# Antibody Fv designs against ThiS

The target is the sulfur carrier protein ThiS from Bacteroidota.

Target sequence: MKLLLNGEPIVHGDGEATLSGMLKSQKIQASRGIAIAINDEVIPKNHWEDHALKENDQILIIKATQGG

Starting Fv, with the heavy chain (HC) and light chain (LC) each numbered sequentially: VH: QVQLVESGGGVVQPGGSLRLSCAASGFTFSSSDMHWVRQVPGKGLEWVAIIRYPRGRKYYADSVQGRFTISRDNSKKTLFLRMNSLRAEDTAVYYCAKDLYDSAAIGYWGQGTLVTVSS VL: DIQMTQSPSTLSASVGDRVTITCRASQGVVNVLAWYQQKPGKAPKLLIYKASSLHSGVPSRFSGSGSGTEFTLTITSLQPEDFATYYCQQYLFGYTFGQGTKVEIK

The predicted pose of the binder on its target:
């Protein structure tokens, strides 16, 4: 499927696609201090493993804290 | 209208076990994330656990991890909290709660059931 | 764990007053913050979610603002039914409530 990650087009592979699955495929460490917005809606971290991605979802990685 | 009715609270000794139930009505239970939240009488709120739809993933507060199990029976529209290895600090009113469809904020609460852990 | 600290712990006010309660997160939570009202012997009620969105049926005298680490709940004209305890809650990284702010009649 085609997605936008921080404004850049990416292609995510076949099968069921979740936010956590996309983060792993992009080698993005879900460490402390990042938040994820999809289509301008911030997604709680406990939802990442089950949040289904849709074609052309706009995904924004946000630094949630400085020195937190 | 959303209704959540807790039951199964009572007095139990330290180290004991208890199972709370929550009967749900007025919404599509199988398509809802459900929570347990507790409150020590006269004190503040503490989140305990969530069970998510549709895959039933479960997350717990550190204070209860490994001792409590949240579960659901969608056919009976019932949420459960199995509490093992109870401690005095688990004494609280336990609320069953439903979050909002379009966000994760907790929108609806039962009236609670009291659990007292006492020798 | 994210800590949520409310101030003040207790607030005395009169009907008609403008009341402001603050909530501080130990790290940023963007706008993923809710406010609850609780009266003695009753379950909490949701007032505000996403920092500033009013829940259905909440009077417009309630408003929320802030983002990141600093948030406020404002009641622009306090009514007799608003004497209660108020809790903030972050729900971005787990779920953490503030310790509560009791609003009492002066």
């Amino acid at each position: 499927m085609k997605l936008l990650l921080n404004g850049e087009p990416i292609v995510h592979g076949d099968g069921e696609a979740t936010l956590s699955g996309m983060l792993k495929s992009q080698k993005i460490q879900a460490s402390r201090g990042i938040a994820i917005a999809i289509n301008d809606e911030v997604i709680p971290k406990n939802h990442w493993e089950d949040h289904a991605l849709k074609e052309n979802d706009q995904i924004l990685i946000i630094k949630a804290t400085q020195g937190g | 209208q959303v209704q959540l009715v807790e039951s199964g609270g009572g007095v139990v000794q330290p180290g004991g076990s208890l199972r709370l139930s929550c009967a749900a009505s007025g919404f599509t239970f199988s398509s809802s994330d459900m929570h347990w939240v507790r409150q020590v009488p006269g004190k503040g709120l503490e989140w305990v656990a969530i069970i998510r739809y549709p895959r039933g993933r479960k997350y717990y507060a550190d204070s209860v991890q490994g001792r409590f199990t949240i579960s659901r029976d969608n056919s009976k529209k019932t949420l459960f909290l199995r509490m093992n290895s109870l401690r005095a600090e688990d004494t609280a009113v336990y609320y069953c709660a439903k979050d909002l469809y379009d966000s994760a904020a907790i929108g609806y609460w039962g009236q609670g059931t009291l659990v007292t852990v006492s020798s | 764990d994210i800590q949520m600290t409310q101030s003040p712990s207790t607030l005395s006010a009169s009907v008609g007053d403008r009341v402001t309660i603050t909530c501080r997160a130990s790290q940023g939570v963007v706008n993923v913050l809710a406010w609850y009202q609780q009266k003695p012997g009753k379950a909490p009620k949701l007032l505000i979610y996403k920092a500033s969105s009013l829940h259905s049926g909440v009077p417009s005298r309630f408003s929320g603002s802030g983002s990141g680490t600093e948030f406020t709940l404002t009641i622009t004209s306090l009514q007799p039914e608003d004497f209660a305890t108020y809790y903030c809650q972050q729900y971005l990284f787990g779920y953490t409530f503030g310790q509560g702010t009791k609003v009492e009649i002066k």

All structures and binding effects described here are computed, and none has been measured.

## Design 1: HC R57T

With HC R57T in CDR-H2, the Fv is predicted to bind about as tightly as the starting design. The arginine packs against target E49 and D50 and forms salt bridges with both, whereas threonine offers a hydrogen bond to D50. Giving up the charge costs little, perhaps because exposed salt bridges compete with water and a short polar side chain can still serve this acidic patch. The starting design remains the incumbent, the best so far.

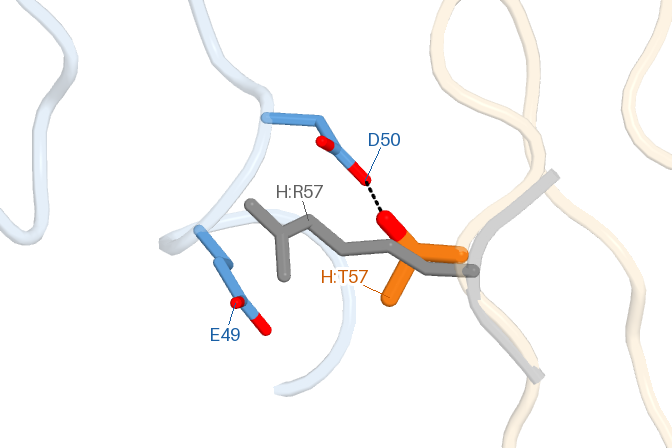
HC R57T beside target E49 and D50, with the old side chain in gray, the new one in orange and target residues in blue. Dashes in these pictures mark polar contacts in a single prediction; only those that persist from model to model count as bonds in the text.

## Design 2: LC V30Y

LC V30Y in CDR-L1 is expected to be a much weaker binder. Valine rests against target V42, a small hydrophobic pairing. The tyrosine design cannot be placed on the target with confidence, so its contacts are unknown. A bulky, rigid ring may simply not fit here. The replacement is dropped.

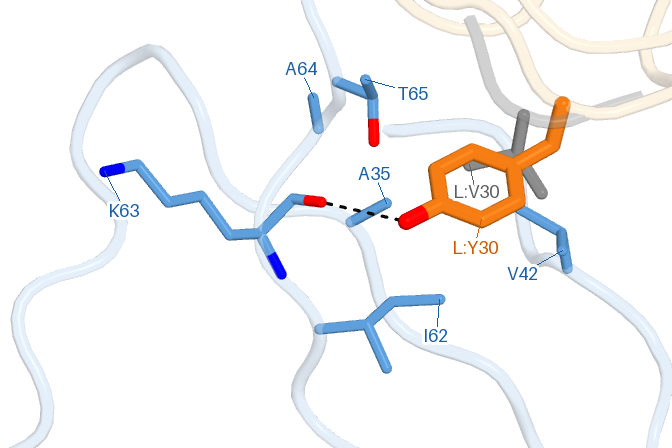
LC V30Y with target A35, V42 and the stretch from I62 to T65.

## Design 3: LC L92Y

The CDR-L3 replacement LC L92Y is predicted to bind more tightly. Leucine packs against target A35 and makes a main-chain hydrogen bond with target K45. Tyrosine keeps that bond, extends the main-chain pairing to target N46, lies against P44 and K45, and hydrogen bonds to the backbone of I34.

Its neighbors adjust too. LC Y91 and G94 gain backbone hydrogen bonds to target N46, while HC Y59 loses its contacts with that residue. LC V32 shifts from target V42 to P44. The ring appears to seat the whole loop more closely against the start of the target's short helix. This design becomes the incumbent.

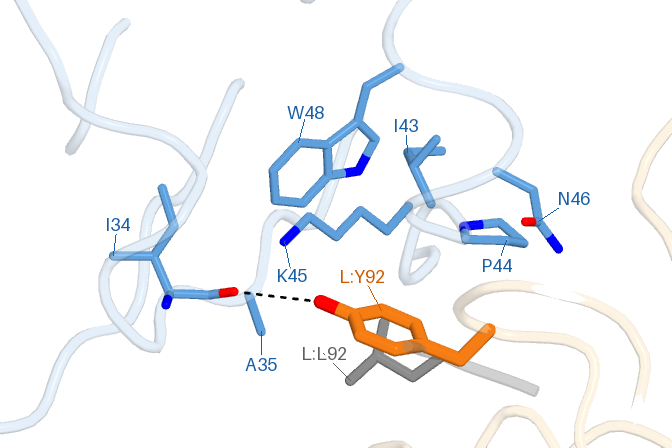
LC L92Y among target I34, A35, I43, P44, K45, N46 and W48.

## Design 4: HC R52K

HC R52K in CDR-H2 is a poorer predicted binder than the incumbent. Arginine packs against target H47 and forms a salt bridge with target D50, but lysine only grazes N46, H47 and D50. Since both are positive, charge alone seems insufficient. The flat guanidinium group reaches farther and can rest against a ring while bonding to a carboxylate, which may be what this site needs. Arginine stays.

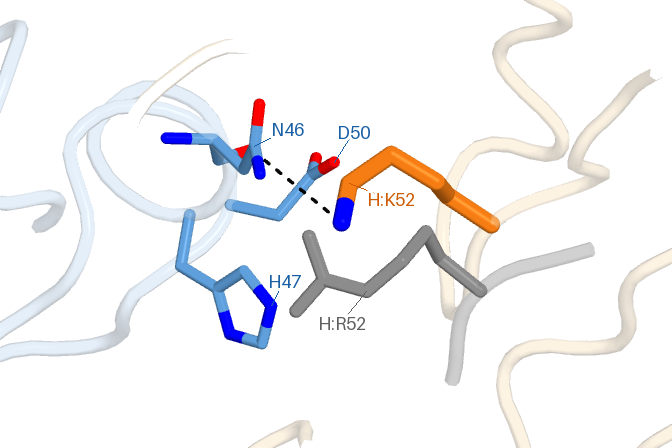
HC R52K near target N46, H47 and D50.

## Design 5: HC R55H

Making HC R55H, also in CDR-H2, leaves predicted binding essentially unchanged. Although R55 forms salt bridges with target E16 and D50 in the starting design, in the incumbent it only brushes E16, T18 and D50. Histidine keeps a faint contact with D50, and HC R52 gains a hydrogen bond to the backbone of target N46. There is probably little to lose at so loosely engaged a position. The incumbent is retained.

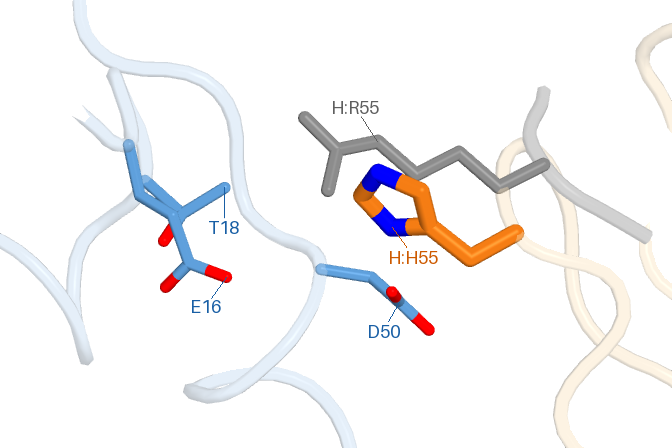
HC R55H with target E16, T18 and D50.

## Design 6: HC R57K and LC Y92G

Together, HC R57K and LC Y92G are predicted to destabilize the complex severely, and no reliable binding pose emerges. In the incumbent, HC R57 pairs with target E49 and D50, while LC Y92 engages target I34, P44, K45 and N46. Glycine removes the ring and makes the loop more flexible. That is the likelier cause, given that HC 57 tolerates threonine, but this design does not separate the two effects. Neither replacement is kept.

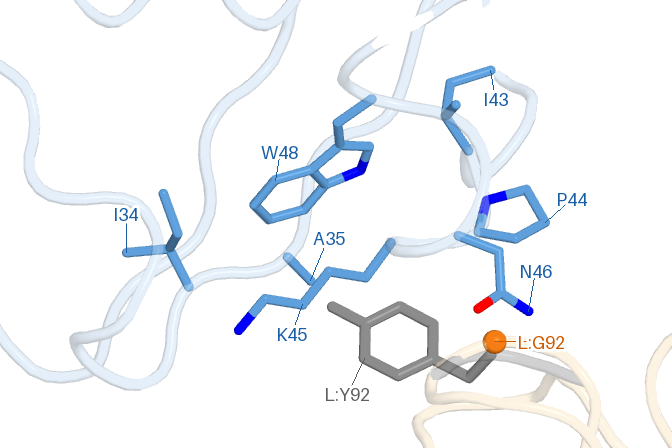
LC Y92G, laid onto the incumbent's pose, with target I34, A35, I43 through N46, and W48.

## Design 7: HC I50E and LC V30E

Combining HC I50E in CDR-H2 with LC V30E gives a better predicted binder. HC I50 has no consistent contact with the target, and the glutamate there only just reaches target H47. LC E30 preserves the valine's packing on target V42 and adds A35. Glutamate is slender and flexible, so its methylene groups may lie along a surface that cannot accommodate tyrosine.

Elsewhere, HC R52 gains a hydrogen bond to the backbone of target N46 and LC V32 regains target V42, while HC R57 lets go of target D50. The gain cannot be assigned to either replacement alone. Both enter the new incumbent.

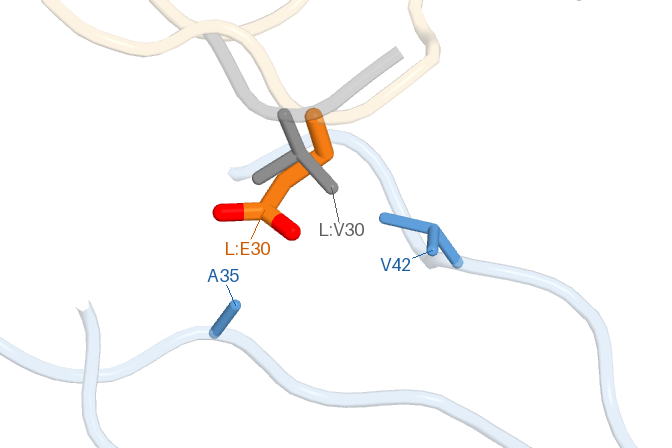
LC V30E against target A35 and V42.

## Design 8: HC R52I

HC R52I is predicted to bind far more weakly. The incumbent's arginine ties together the backbone of target N46, the side chain of H47 and the carboxylate of D50. With isoleucine, the model finds no dependable arrangement of the complex. A short, branched hydrocarbon can supply neither the hydrogen bond nor the salt bridge, which plausibly accounts for the loss. It is not carried forward.

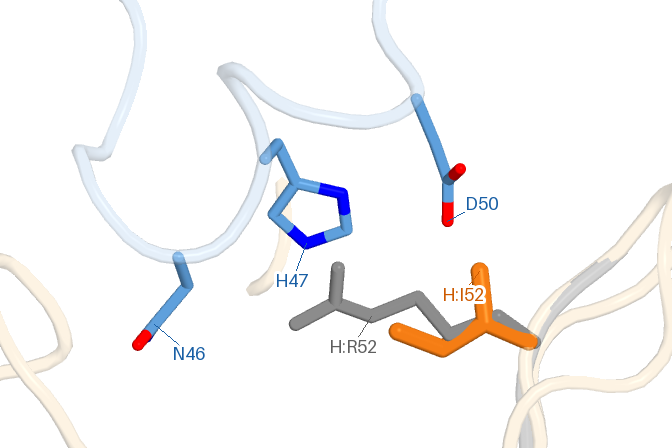
HC R52I, superimposed on the incumbent's pose, beside target N46, H47 and D50.

## Design 9: HC A104P

In CDR-H3, HC A104P is expected to be neither a stronger nor a weaker binder. Alanine sits at the margin of target P44 and H47. Proline packs against both, and HC R57 recovers its salt bridge with target D50. The contacts do not explain why this brings no benefit, though proline's backbone restriction could offset the added packing. The incumbent keeps alanine.

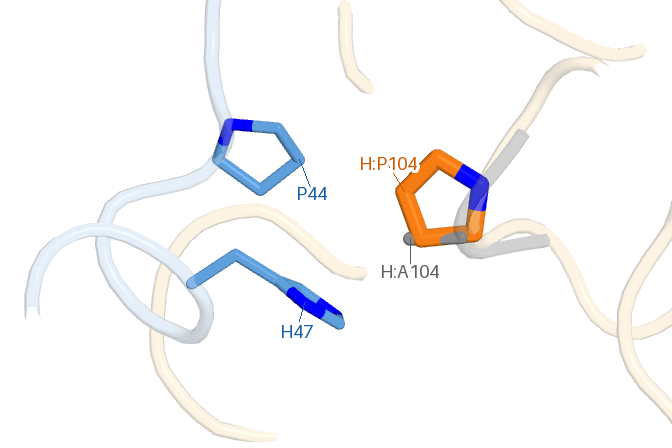
HC A104P next to target P44 and H47.

## Design 10: HC R52L

With HC R52L, the design is predicted to bind much worse, and its position on the target is uncertain. Leucine branches farther from the backbone than isoleucine, but is equally unable to replace arginine's polar bonds to target N46 and D50. The similar outcomes suggest that hydrophobic bulk near target H47 is no substitute for those bonds. Arginine is retained.

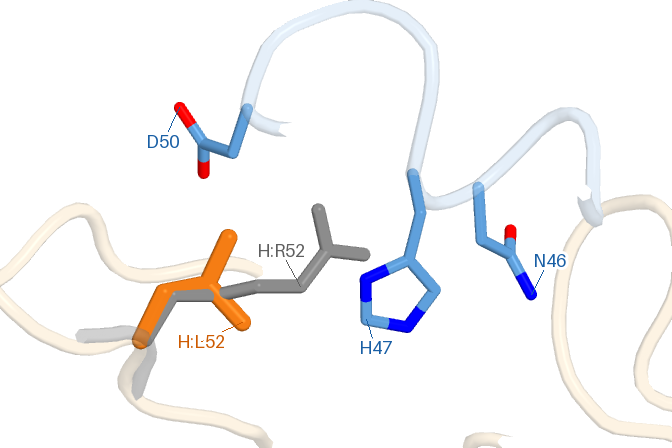
HC R52L placed on the incumbent's pose, with target N46, H47 and D50.

## Design 11: LC Y95Q

LC Y95Q in CDR-L3 is a far poorer predicted binder. Tyrosine packs against target N46, the residue that also bonds to the backbone of this loop. The glutamine design yields no trustworthy pose. Glutamine can hydrogen bond but lacks a broad, rigid face, so the ring may be needed to enclose N46 or to support the loop's shape. The incumbent stands.

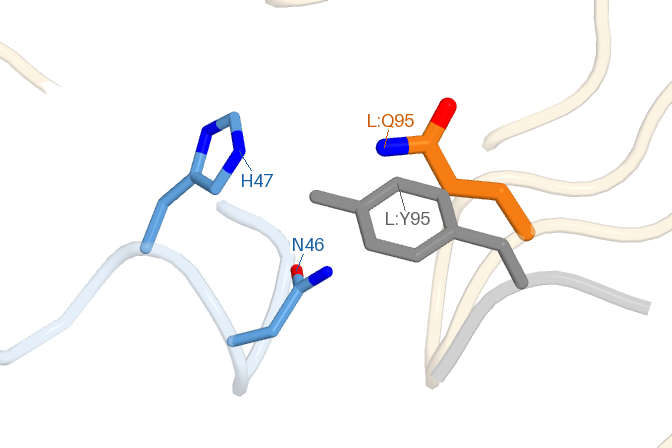
LC Y95Q near target N46 and H47.

## Design 12: HC R57P

HC R57P is predicted to destabilize the complex greatly, leaving no well-defined binding mode. At this stage the arginine packs against target E49 and forms a salt bridge with it. Threonine gives up that charge at little cost in design 1, so the charge is unlikely to be the whole explanation. Proline has no polar side chain or backbone NH, and may distort the CDR-H2 loop that carries HC R52. The replacement is discarded.

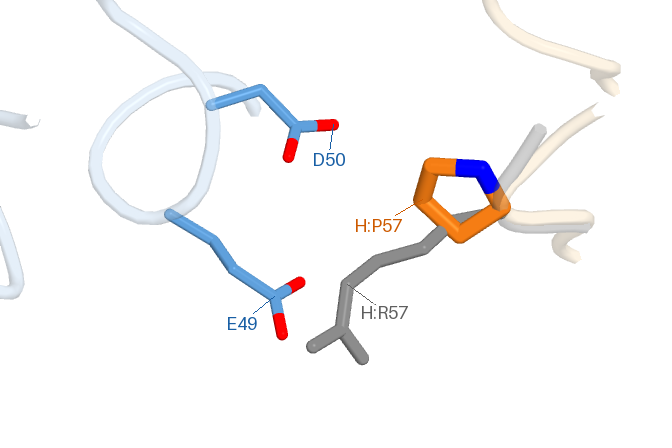
HC R57P overlaid on the incumbent's pose, beside target E49 and D50.

## Design 13: HC R52G and LC Y92L

The pair HC R52G and LC Y92L is expected to be a much weaker binder, with no credible pose. Glycine removes the side chain that engages target N46, H47 and D50, and leucine removes the ring lying on target P44 and K45. Earlier designs favor arginine and tyrosine at these positions, so both replacements could contribute, in unknown proportions. Neither is adopted.

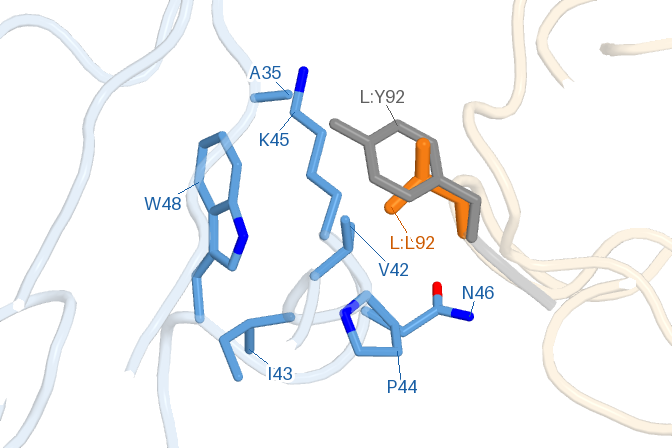
LC Y92L, laid onto the incumbent's pose, with target A35, V42 through N46, and W48.

## Design 14: LC F93D

The CDR-L3 replacement LC F93D is predicted to bind better. Phenylalanine packs on target I34, K45 and A64 in the starting design, but only K45 remains in the incumbent. Aspartate packs on that same lysine, so the contacts alone do not account for the gain. A negative charge near K45 may help, although no salt bridge is seen, as may removing an underused hydrophobic ring. This design takes over as the incumbent.

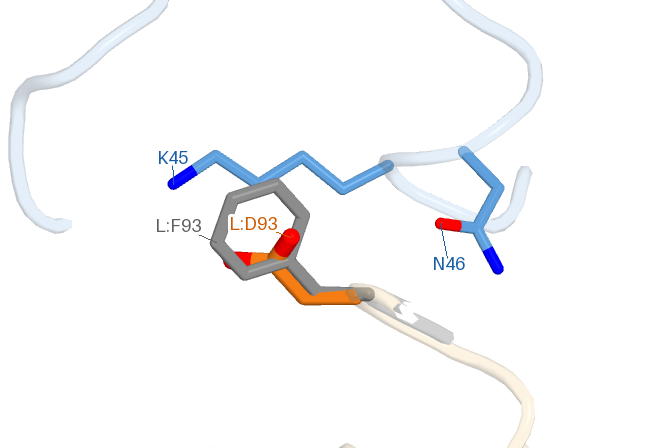
LC F93D beside target K45 and N46.

## Design 15: LC Y92L

On its own, LC Y92L is predicted to bind far more weakly than the incumbent. Leucine returns to packing on target A35 and keeps the main-chain bond with K45. Gone are tyrosine's packing on P44 and K45 and its bonds to the backbones of I34 and N46.

The loss spreads: LC Y91 releases target N46, LC V32 leaves target P44, and LC E30 leaves target A35. New polar contacts from HC E50, R52 and R55, to target N46, H47 and D50 respectively, do not compensate. This reversal supports the idea that the ring organizes the surrounding light-chain contacts. Tyrosine stays.

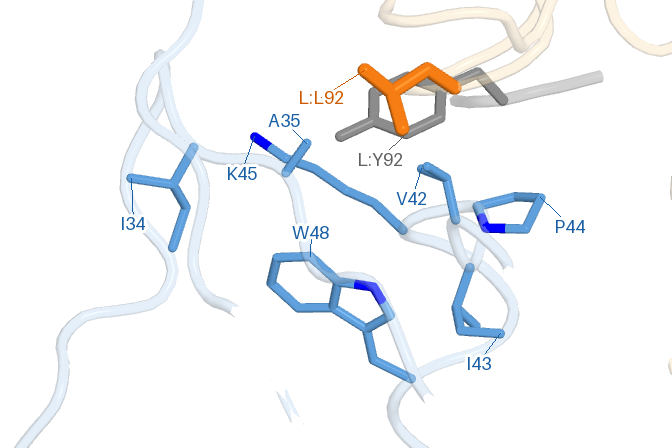
LC Y92L among target I34, A35, V42 through K45, and W48.

## Design 16: LC K50L

LC K50L in CDR-L2 makes a poorer predicted binder. Lysine forms a salt bridge with target E41, while leucine makes no lasting contact with the target. Losing the charge pair with nothing in return is the likely reason. The incumbent keeps lysine.

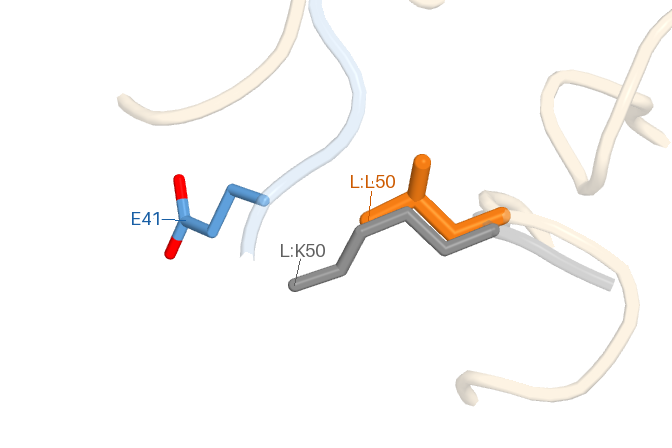
LC K50L opposite target E41.

## Design 17: LC Y92W

With LC Y92W, the design is predicted to bind about as well as the incumbent. Tryptophan retains the packing on target P44 and K45 and the main-chain bonds with K45 and N46. It lacks tyrosine's hydrogen bond to target I34 but adds packing on A35 and W48. LC Y91 gains contact with target P44 as LC V32 loses V42.

Set beside leucine, this suggests that an aromatic face and the accompanying backbone pairing matter more than the tyrosine hydroxyl. With no clear gain, the incumbent is unchanged.

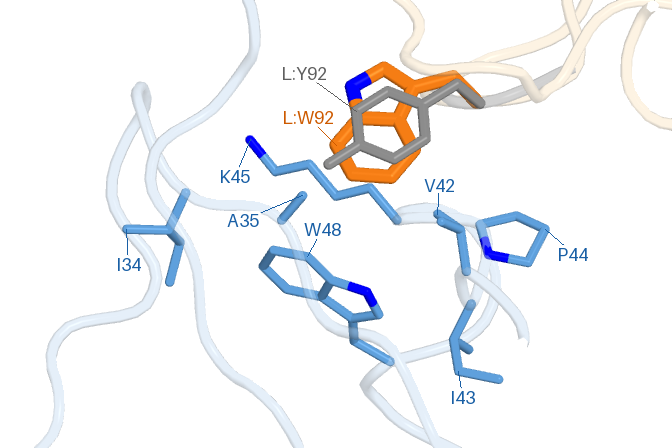
LC Y92W with target I34, A35, V42 through K45, and W48.

## Design 18: HC A104G

HC A104G is neither a better nor a poorer predicted binder. In the current incumbent, alanine packs against target H47, which glycine hardly reaches. HC R52 meanwhile adds a hydrogen bond to H47 and packing on target D50. As both proline and glycine are tolerated, side-chain packing here seems to contribute little. Alanine is kept.

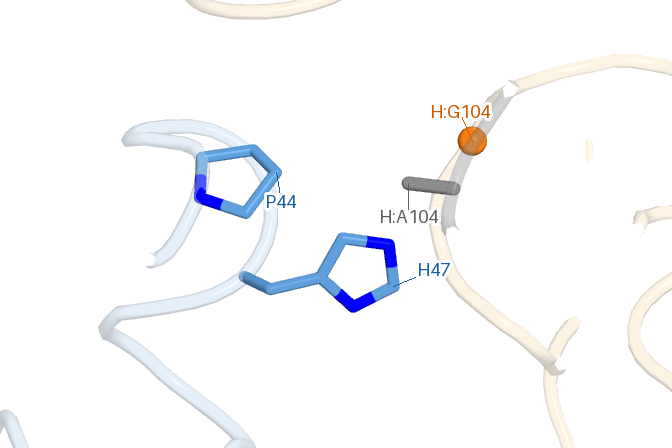
HC A104G near target P44 and H47.

## The resulting Fv

The best overall is design 14, carrying HC I50E with LC V30E, L92Y and F93D. It is predicted to bind much more tightly than the starting design, although confidence in its modelled interface is only moderate.

Final sequence: VH: QVQLVESGGGVVQPGGSLRLSCAASGFTFSSSDMHWVRQVPGKGLEWVAEIRYPRGRKYYADSVQGRFTISRDNSKKTLFLRMNSLRAEDTAVYYCAKDLYDSAAIGYWGQGTLVTVSS VL: DIQMTQSPSTLSASVGDRVTITCRASQGVENVLAWYQQKPGKAPKLLIYKASSLHSGVPSRFSGSGSGTEFTLTITSLQPEDFATYYCQQYYDGYTFGQGTKVEIK

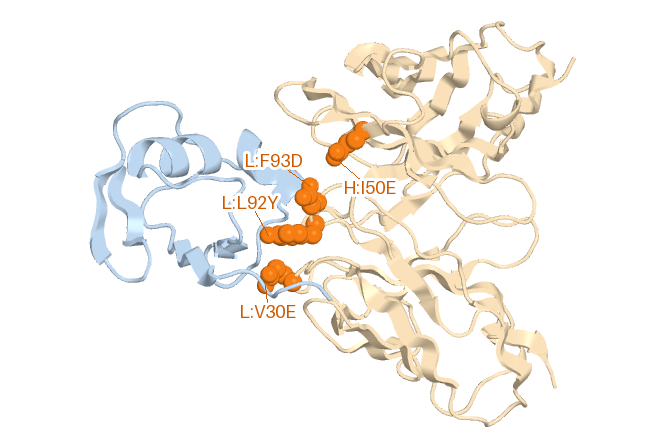
The whole final complex, with the target in pale blue, the binder in pale orange and side chains that differ from the start as orange spheres.

## What ThiS wants from a binder

The predictions favor a binder that holds target P44 through D50 with both chains. CDR-L3 supplies backbone hydrogen bonds to target K45 and N46, apparently supported by an aromatic residue at LC 92, either tyrosine or tryptophan. Tyrosine is preferred at LC 95, against target N46, and aspartate is preferred to phenylalanine at LC 93, beside target K45. From the heavy chain, the key side chain is arginine at HC 52, spanning target N46, H47 and D50. Even lysine is predicted to serve less well.

Around this core, the predictions favor lysine at LC 50 for target E41, and a small or flexible side chain at LC 30 for the surface around target V42. Glutamate there is favored in combination with HC E50, and neither has been tested alone. HC 55 and HC 104 tolerate the replacements tried, and HC 57 accepts arginine or threonine.

The choices to avoid, on these predictions, are aliphatic residues at HC 52, leucine at LC 92 or LC 50, glutamine at LC 95, tyrosine at LC 30 and proline at HC 57.